# Designing a minibinder against a Paenibacillus anti-sigma factor antagonist

The site on the anti-sigma factor antagonist from Paenibacillus sp. J2TS4 poses a problem of mixed chemistry. Its largely helical surface sets leucine, isoleucine, methionine and phenylalanine among serines, glycines and charged side chains. A binder has to cover the nonpolar groups while leaving the polar ones with either a partner or access to water.

Target sequence: MNPLSSRRFHTQYKETAHRITLYLSGELDLAASSSFRVISERVASRKEKPLVINLNELTYIDSSGIGQLVLLLKCRTEMNADFYVESIPSKIQRLFDMTGLTRFLKPVPPESATIPGGG

Starting minibinder, 93 residues: QDLEELLKGLSPEERRFVRERLAKEFWRAALQSLPREILKAFVDTWEKDGASSRAARILKKFFKAELENGDFDAVDLEDFEEFDRELAEVLAQ

Here is the predicted structure of the unmutated complex.
């Protein structure tokens, strides 16, 4: 089944006491930029909690999408706020590996969503 | 304002140009704020491990342009088209 409606970019927001998780689904490209910018600005400012980007349902990303993701990473870095990525599909992982971006897309630390300081 | 509505009156080539220009602006903003040590770490990694893909060579070009006196305007819009073509090839496999 070609779920064209499921290819449209969308996000889900989940917050626990220990982290914020933003699930990215569908195609992160230029058409997604307005909706991604809104949620990115919201989650970027939450410097008191780790931000985890879940890519399990991401099916496509292009140069504009990568730029938008790097911009979110940049904002978190400037605020000294934690930024992690989880559940990267193998095709998306290959993209990150081949572009050299993987080293900035740190995995969630092994003990729950946060390392000792988060609890 | 919906980007898709702004693009409606444009030819396929004009749409591509606008998309590539906007992608370049996202990258410019992202790179301008990265510490120089991080920019250098990326470039050094690509030079040591080899930027074997065209996408990696293009990103190295982006990072070097910013690291070396903000020469990012020298990055061609065709680089974004080639970058996207390579990404699409990987995702189609």

All structures here are predicted, and each effect on binding is a judgement computed from the modelled interface, not a measurement. Substitutions are always in the binder, and each variant is compared with its parent, the best design up to that point.

## 1. F42Y and L87H

F42Y with L87H is predicted to bind far worse, so the starting design remains the parent. There, F42 in helix 3 rests against target R103 and F104, and L87 in helix 5 against target D62 and L95. The variant cannot be placed reliably, leaving its contacts unknown. Both substitutions add polar groups at contact positions, which may make burial costly.

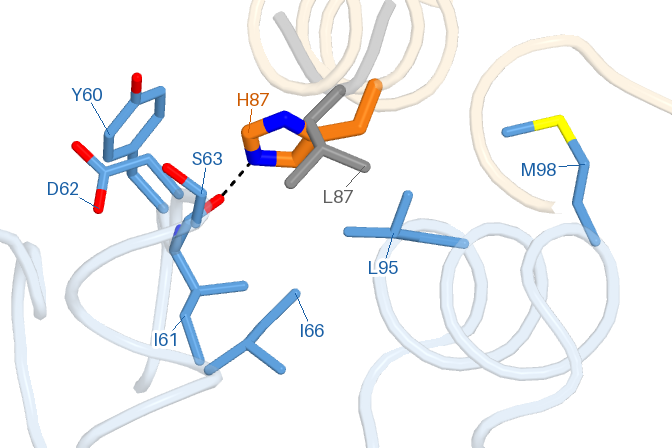
L87H near target D62, I66 and L95, with the old side chain gray, the new one orange and target residues blue. These views use one predicted model apiece and draw its polar contacts as dashes; the description keeps to bonds found in a majority of the models.

## 2. F42M and S52K

The predicted effect of F42M with S52K is positive, and both are carried forward. M42 keeps the phenylalanine's contacts with target R103 and F104, while loop position 52 has no lasting contact as either serine or lysine. Flexible, nonpolar methionine may fit this patch better than a rigid ring, but the contacts do not reveal which substitution helps.

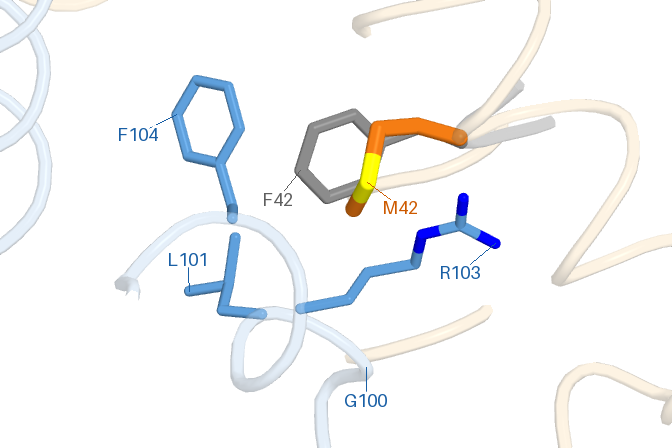
F42M beside target L101, R103 and F104.

## 3. A23L and L91M

With A23L and L91M, the modelled interface deteriorates sharply, and the parent stays. A23 in helix 2 touches target S63 and S64, whereas leucine keeps only S64. Binder D84 also loses its packing against target S63. M91 retains the contacts with target Y60, K91 and L95 and adds I92, and binder L87 gains target M98. These additions do not rescue the pair, perhaps because the larger residue at 23 crowds the serines.

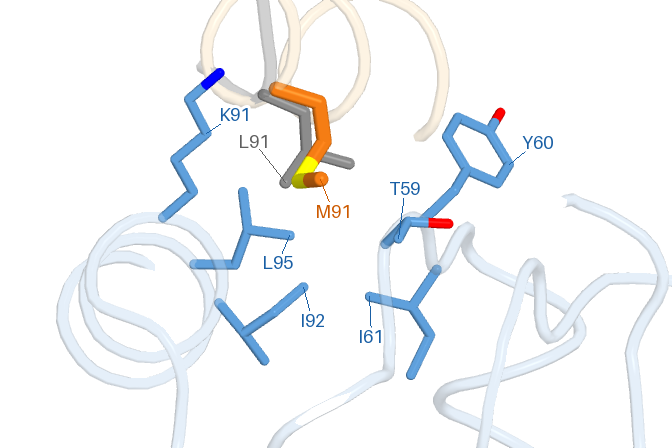
L91M among target Y60, K91, I92 and L95.

## 4. F26T and A56Q

F26T with A56Q is predicted to be strongly deleterious, and neither is kept. In helix 2, T26 still meets target G67 and Q68 but no longer reaches S33. In helix 4, Q56 stays against target T99 and adds a hydrogen bond to the M98 backbone, while binder W46 loses its bond to the target T99 backbone. Less nonpolar cover at 26, crowding at 56, or both could be responsible.

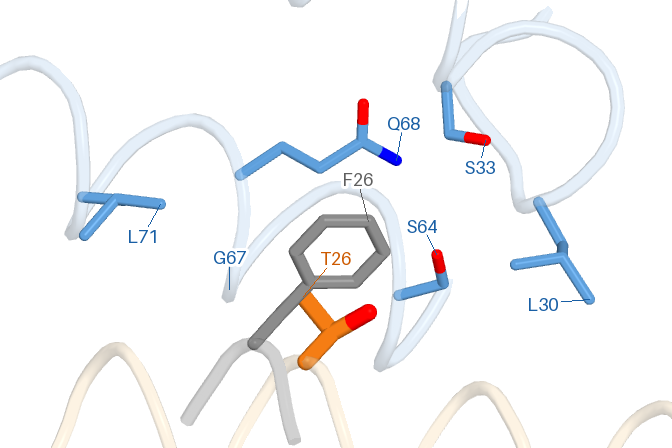
F26T facing target S33, G67 and Q68.

## 5. F26N and D84K

The variant with F26N and D84K is predicted to bind much more weakly and is discarded. It has no dependable pose, so only the parent offers clues. Asparagine replaces a nonpolar ring lying over target G67 and Q68. Lysine would relieve the like-charge pairing of binder D84 with target D62, but it cannot accept hydrogen bonds from target S63 as aspartate can.

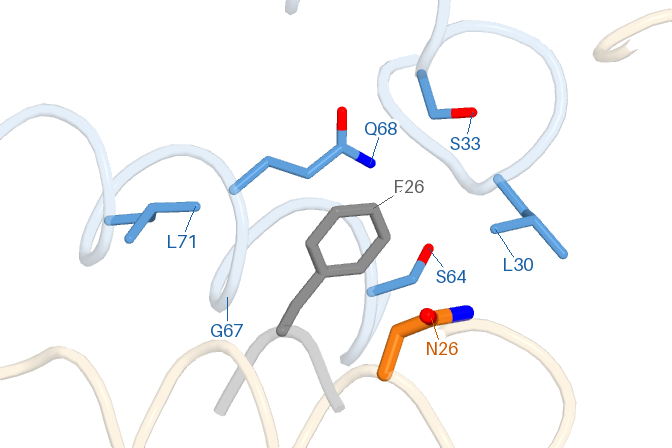
F26N near target S33, G67 and Q68, with the variant laid onto the earlier design's pose.

## 6. F26N and A55T

Pairing F26N with A55T has a strongly negative predicted effect, and the parent is retained. Again the binder's placement is uncertain. In the parent, A55 in helix 4 only grazes target M98 and T99. Two poor variants sharing F26N suggest that a polar amide is unsuited to position 26, although neither tests it alone.

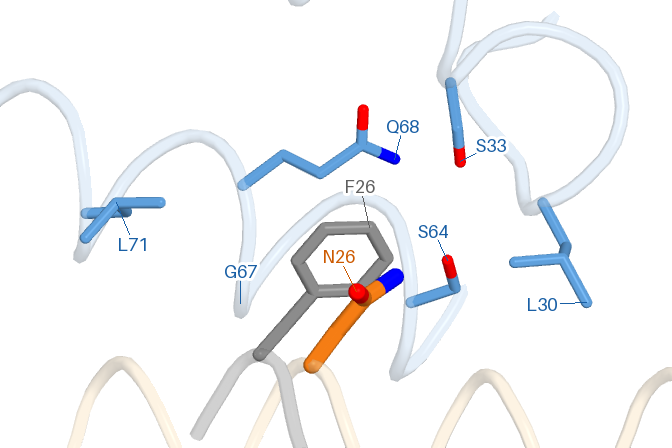
F26N with target S33, S64, G67 and Q68.

## 7. M42E and L59T

M42E with L59T is predicted to bind far worse, and both are dropped. E42 trades packing against target R103 and F104 for a salt bridge to R103. T59 in helix 4 keeps target T99 and bonds to its backbone, but loses L101. Nearby contacts shift, and binder W46 loses its bond to target T99. The new polar interactions plausibly fail to repay their desolvation and the lost nonpolar contact.

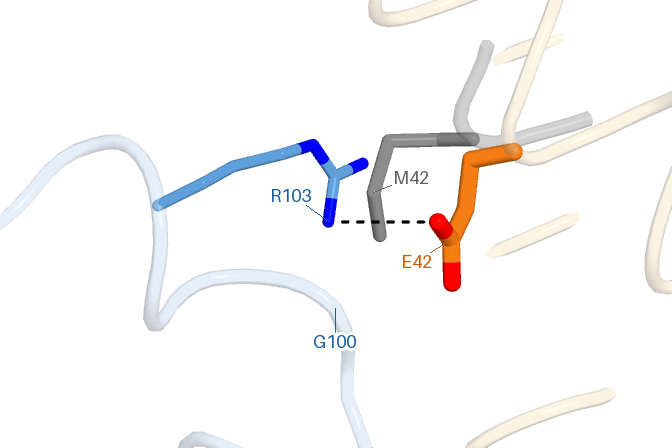
M42E near target G100 and R103, with the old binder laid onto the new pose.

## 8. L34M and V90I

With L34M and V90I, the modelled interface improves, and this variant becomes the parent. Loop residue 34 shifts its contact from target F104 to K74. In helix 5, I90 keeps valine's contacts with target R94, L95 and M98 and gains a backbone hydrogen bond to R94. Binder L87 picks up target I66, while binder L91 loses its backbone bond to target K91. Either nonpolar replacement may refine the fit.

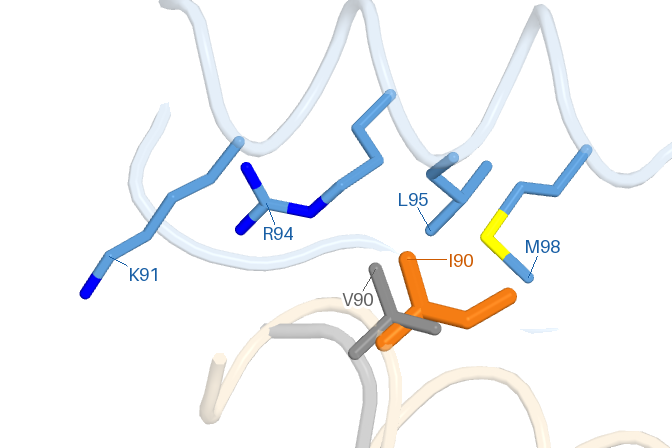
V90I against target R94, L95 and M98.

## 9. A29Q and A30K

A29Q and A30K together are predicted to be highly deleterious, leaving the parent unchanged. In helix 2, A29 brushes target L71 and K74, but glutamine holds no consistent contact. A30 sits against target V70 and L71, while lysine keeps only L71. Binder Q32 also loses its backbone bond to target K74. A long, charged side chain probably suits this nonpolar spot poorly, though Q29 may contribute.

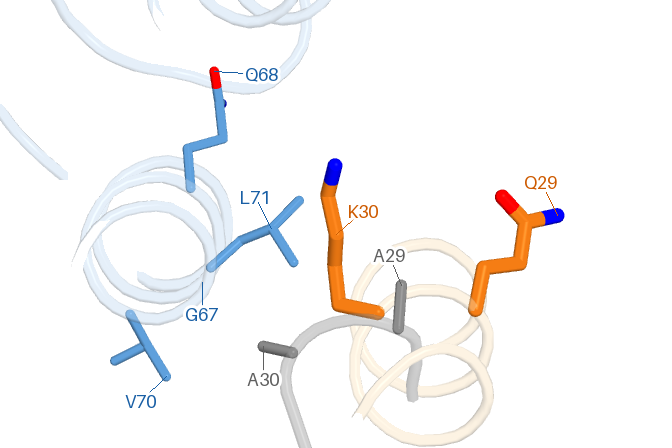
A30K and A29Q beside target V70 and L71.

## 10. F26I and I90L

F26I with I90L is predicted to bind more tightly, and both pass into the new parent. Where F26 touches target S33 and Q68, I26 meets S64, G67 and Q68. L90 keeps target M98 but gives up R94 and L95. Binder L87 gains target S63, and binder F83 loses target I66. Isoleucine may nestle more closely against the glycine-bearing target helix, although the pairing leaves the source of the gain open.

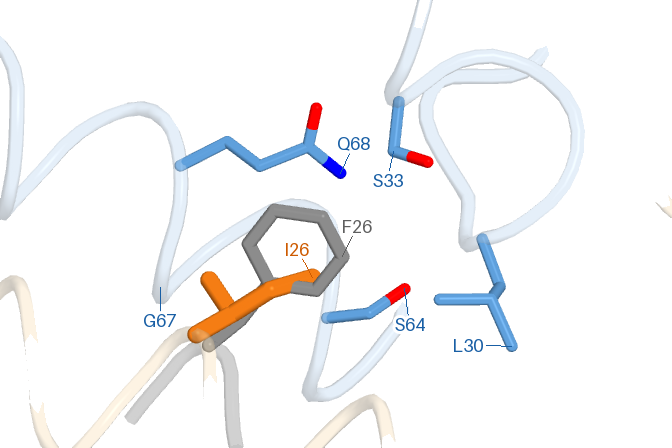
F26I over target S64, G67 and Q68.

## 11. W27F and L90I

The predicted effect of W27F with L90I is strongly negative, so neither is adopted. F27 in helix 2 touches target S63, I66 and G67, but lacks tryptophan's reach to V70 and its hydrogen bond to the S63 backbone. Binder A29 and Q32 lose their backbone bonds to target K74, while I90 regains target R94 and L95. Since an earlier parent carries I90, loss of the large indole ring and its NH donor is the likelier cause.

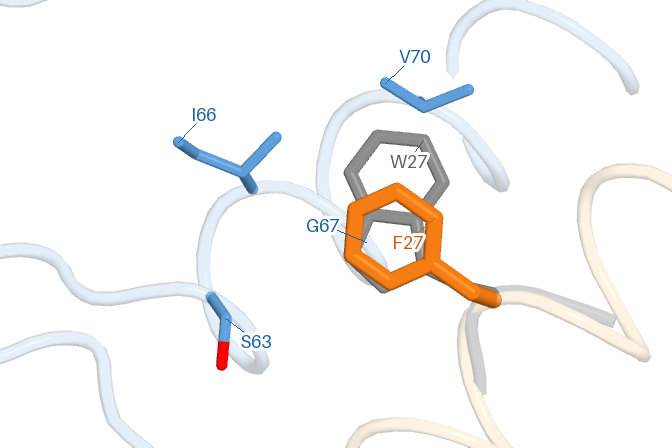
W27F among target S63, I66, G67 and V70.

## 12. T45S and D76P

T45S with D76P is predicted to be neutral, and the parent stands. T45 in helix 3 leans on target R103, whereas serine hydrogen-bonds to R103 and touches F104. Loop residue 76 makes no persistent target contact in either form. The new bond may gain little because water competes for the arginine.

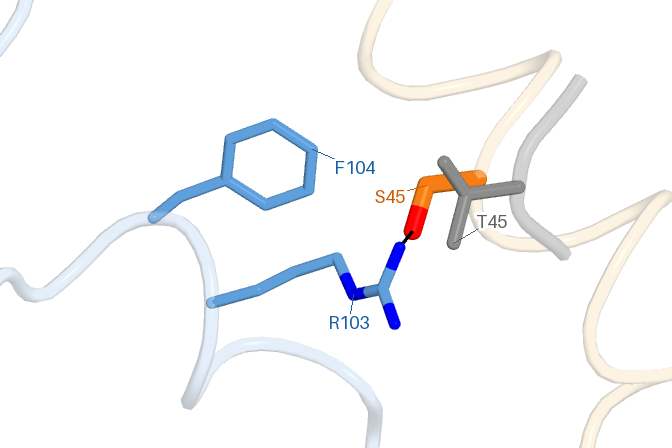
T45S beside target R103 and F104.

## 13. A30Y and Q32N

With A30Y and Q32N, the modelled interface deteriorates severely, and the pair is rejected. No trustworthy pose emerges. In the parent, A30 lies against target V70 and L71, and loop residue Q32 bonds to target K74 through its backbone. Asparagine could in principle keep that bond, so crowding by tyrosine is the more natural, though unproven, explanation.

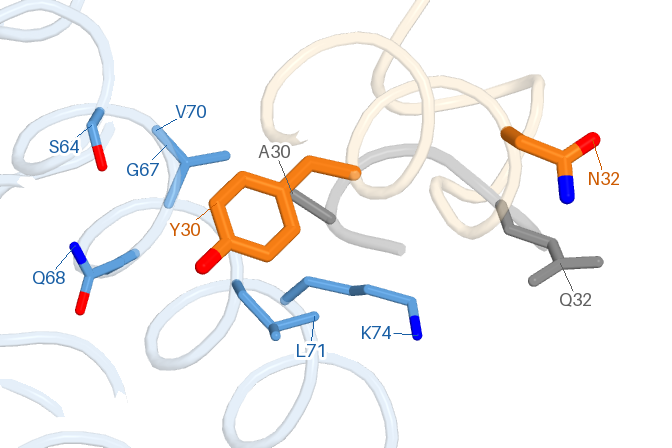
A30Y and Q32N near target V70, L71 and K74.

## 14. T45S and A56G

T45S with A56G is predicted to bind about as well as the parent, which is kept. S45 stays against target R103 and adds a hydrogen bond to it. G56 only skims target M98 and T99, where alanine rests on T99. The alanine methyl group seems dispensable, unless the two substitutions offset each other.

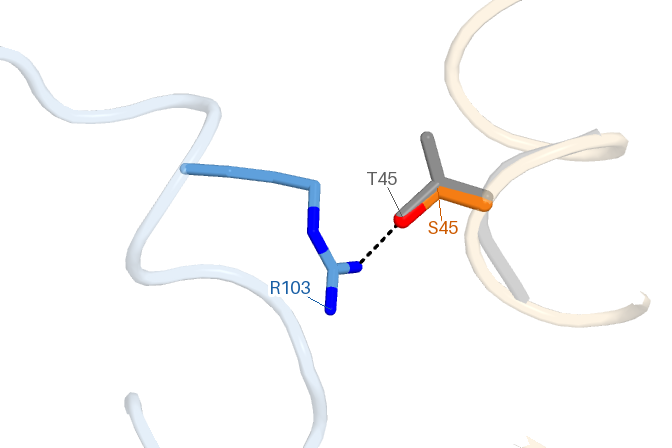
T45S next to target R103.

## 15. T45S and L90I

Combining T45S and L90I leaves predicted binding essentially unchanged, and neither is carried forward. S45 again bonds to target R103, and I90 touches target R94 and L95 as well as M98. The added contacts bring no clear benefit. Leucine and isoleucine appear interchangeable at 90, which points indirectly to F26I in variant 10 and W27F in variant 11.

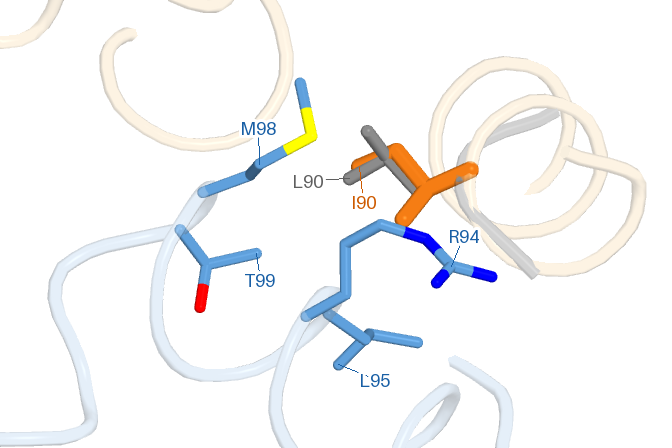
L90I facing target R94, L95 and M98.

## 16. I38S and A56N

I38S with A56N is predicted to bind more weakly, so the parent is retained. In helix 3, serine loses the contact that I38 makes with target F104. N56 stays on target T99 and bonds to its backbone, and binder W46 gains a bond to the target G100 backbone. Binder A29 and Q32, however, lose their bonds to target K74. Those losses and the missing isoleucine contact may outweigh the new bonds.

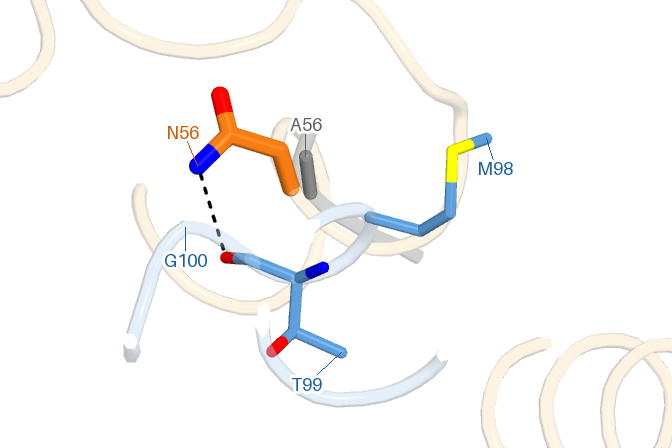
A56N beside target M98, T99 and G100.

## The resulting design

The best design overall is variant 10, which differs from the start by F26I, L34M, F42M, S52K and V90L. It is predicted to bind far better than the starting design, and its interface is modelled with confidence.

Final sequence: QDLEELLKGLSPEERRFVRERLAKEIWRAALQSMPREILKAMVDTWEKDGAKSRAARILKKFFKAELENGDFDAVDLEDFEEFDRELAELLAQ

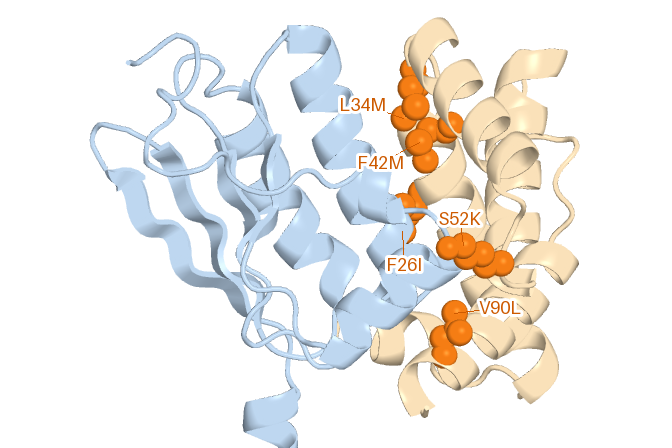
The whole final complex, with the target pale blue, the binder pale orange and side chains that differ from the start as orange spheres.

## What this target wants from a binder

Along the target helix from S63 to K74, the predictions favor closely fitted nonpolar side chains on binder helix 2. These are isoleucine at 26, tryptophan at 27 with its hydrogen bond to the target backbone, and small alanines at 23 and 30.

Around target T99, L101 and F104, they favor nonpolar binder residues such as M34, I38, M42 and L59, with alanine or glycine at 56. At the edge of this patch, binder W46 and S53 bond to the target backbone and binder D49 pairs with target R103, though none of these is varied.

On helix 5, the favored design keeps D84 bonded to target S63 and uses L87, L90 and L91 to cover target L95, M98 and Y60. Isoleucine appears to serve equally well at 90.

The predictions disfavor variants with polar residues at binder positions 26, 38, 42, 59 or 87, larger ones at 23, 30 or 56, a smaller ring at 27, or lysine at 84. Because the substitutions come in pairs, each preference is an inference. Across the series, an added hydrogen bond or salt bridge does not by itself signal better predicted binding, especially when nonpolar contact is lost with it.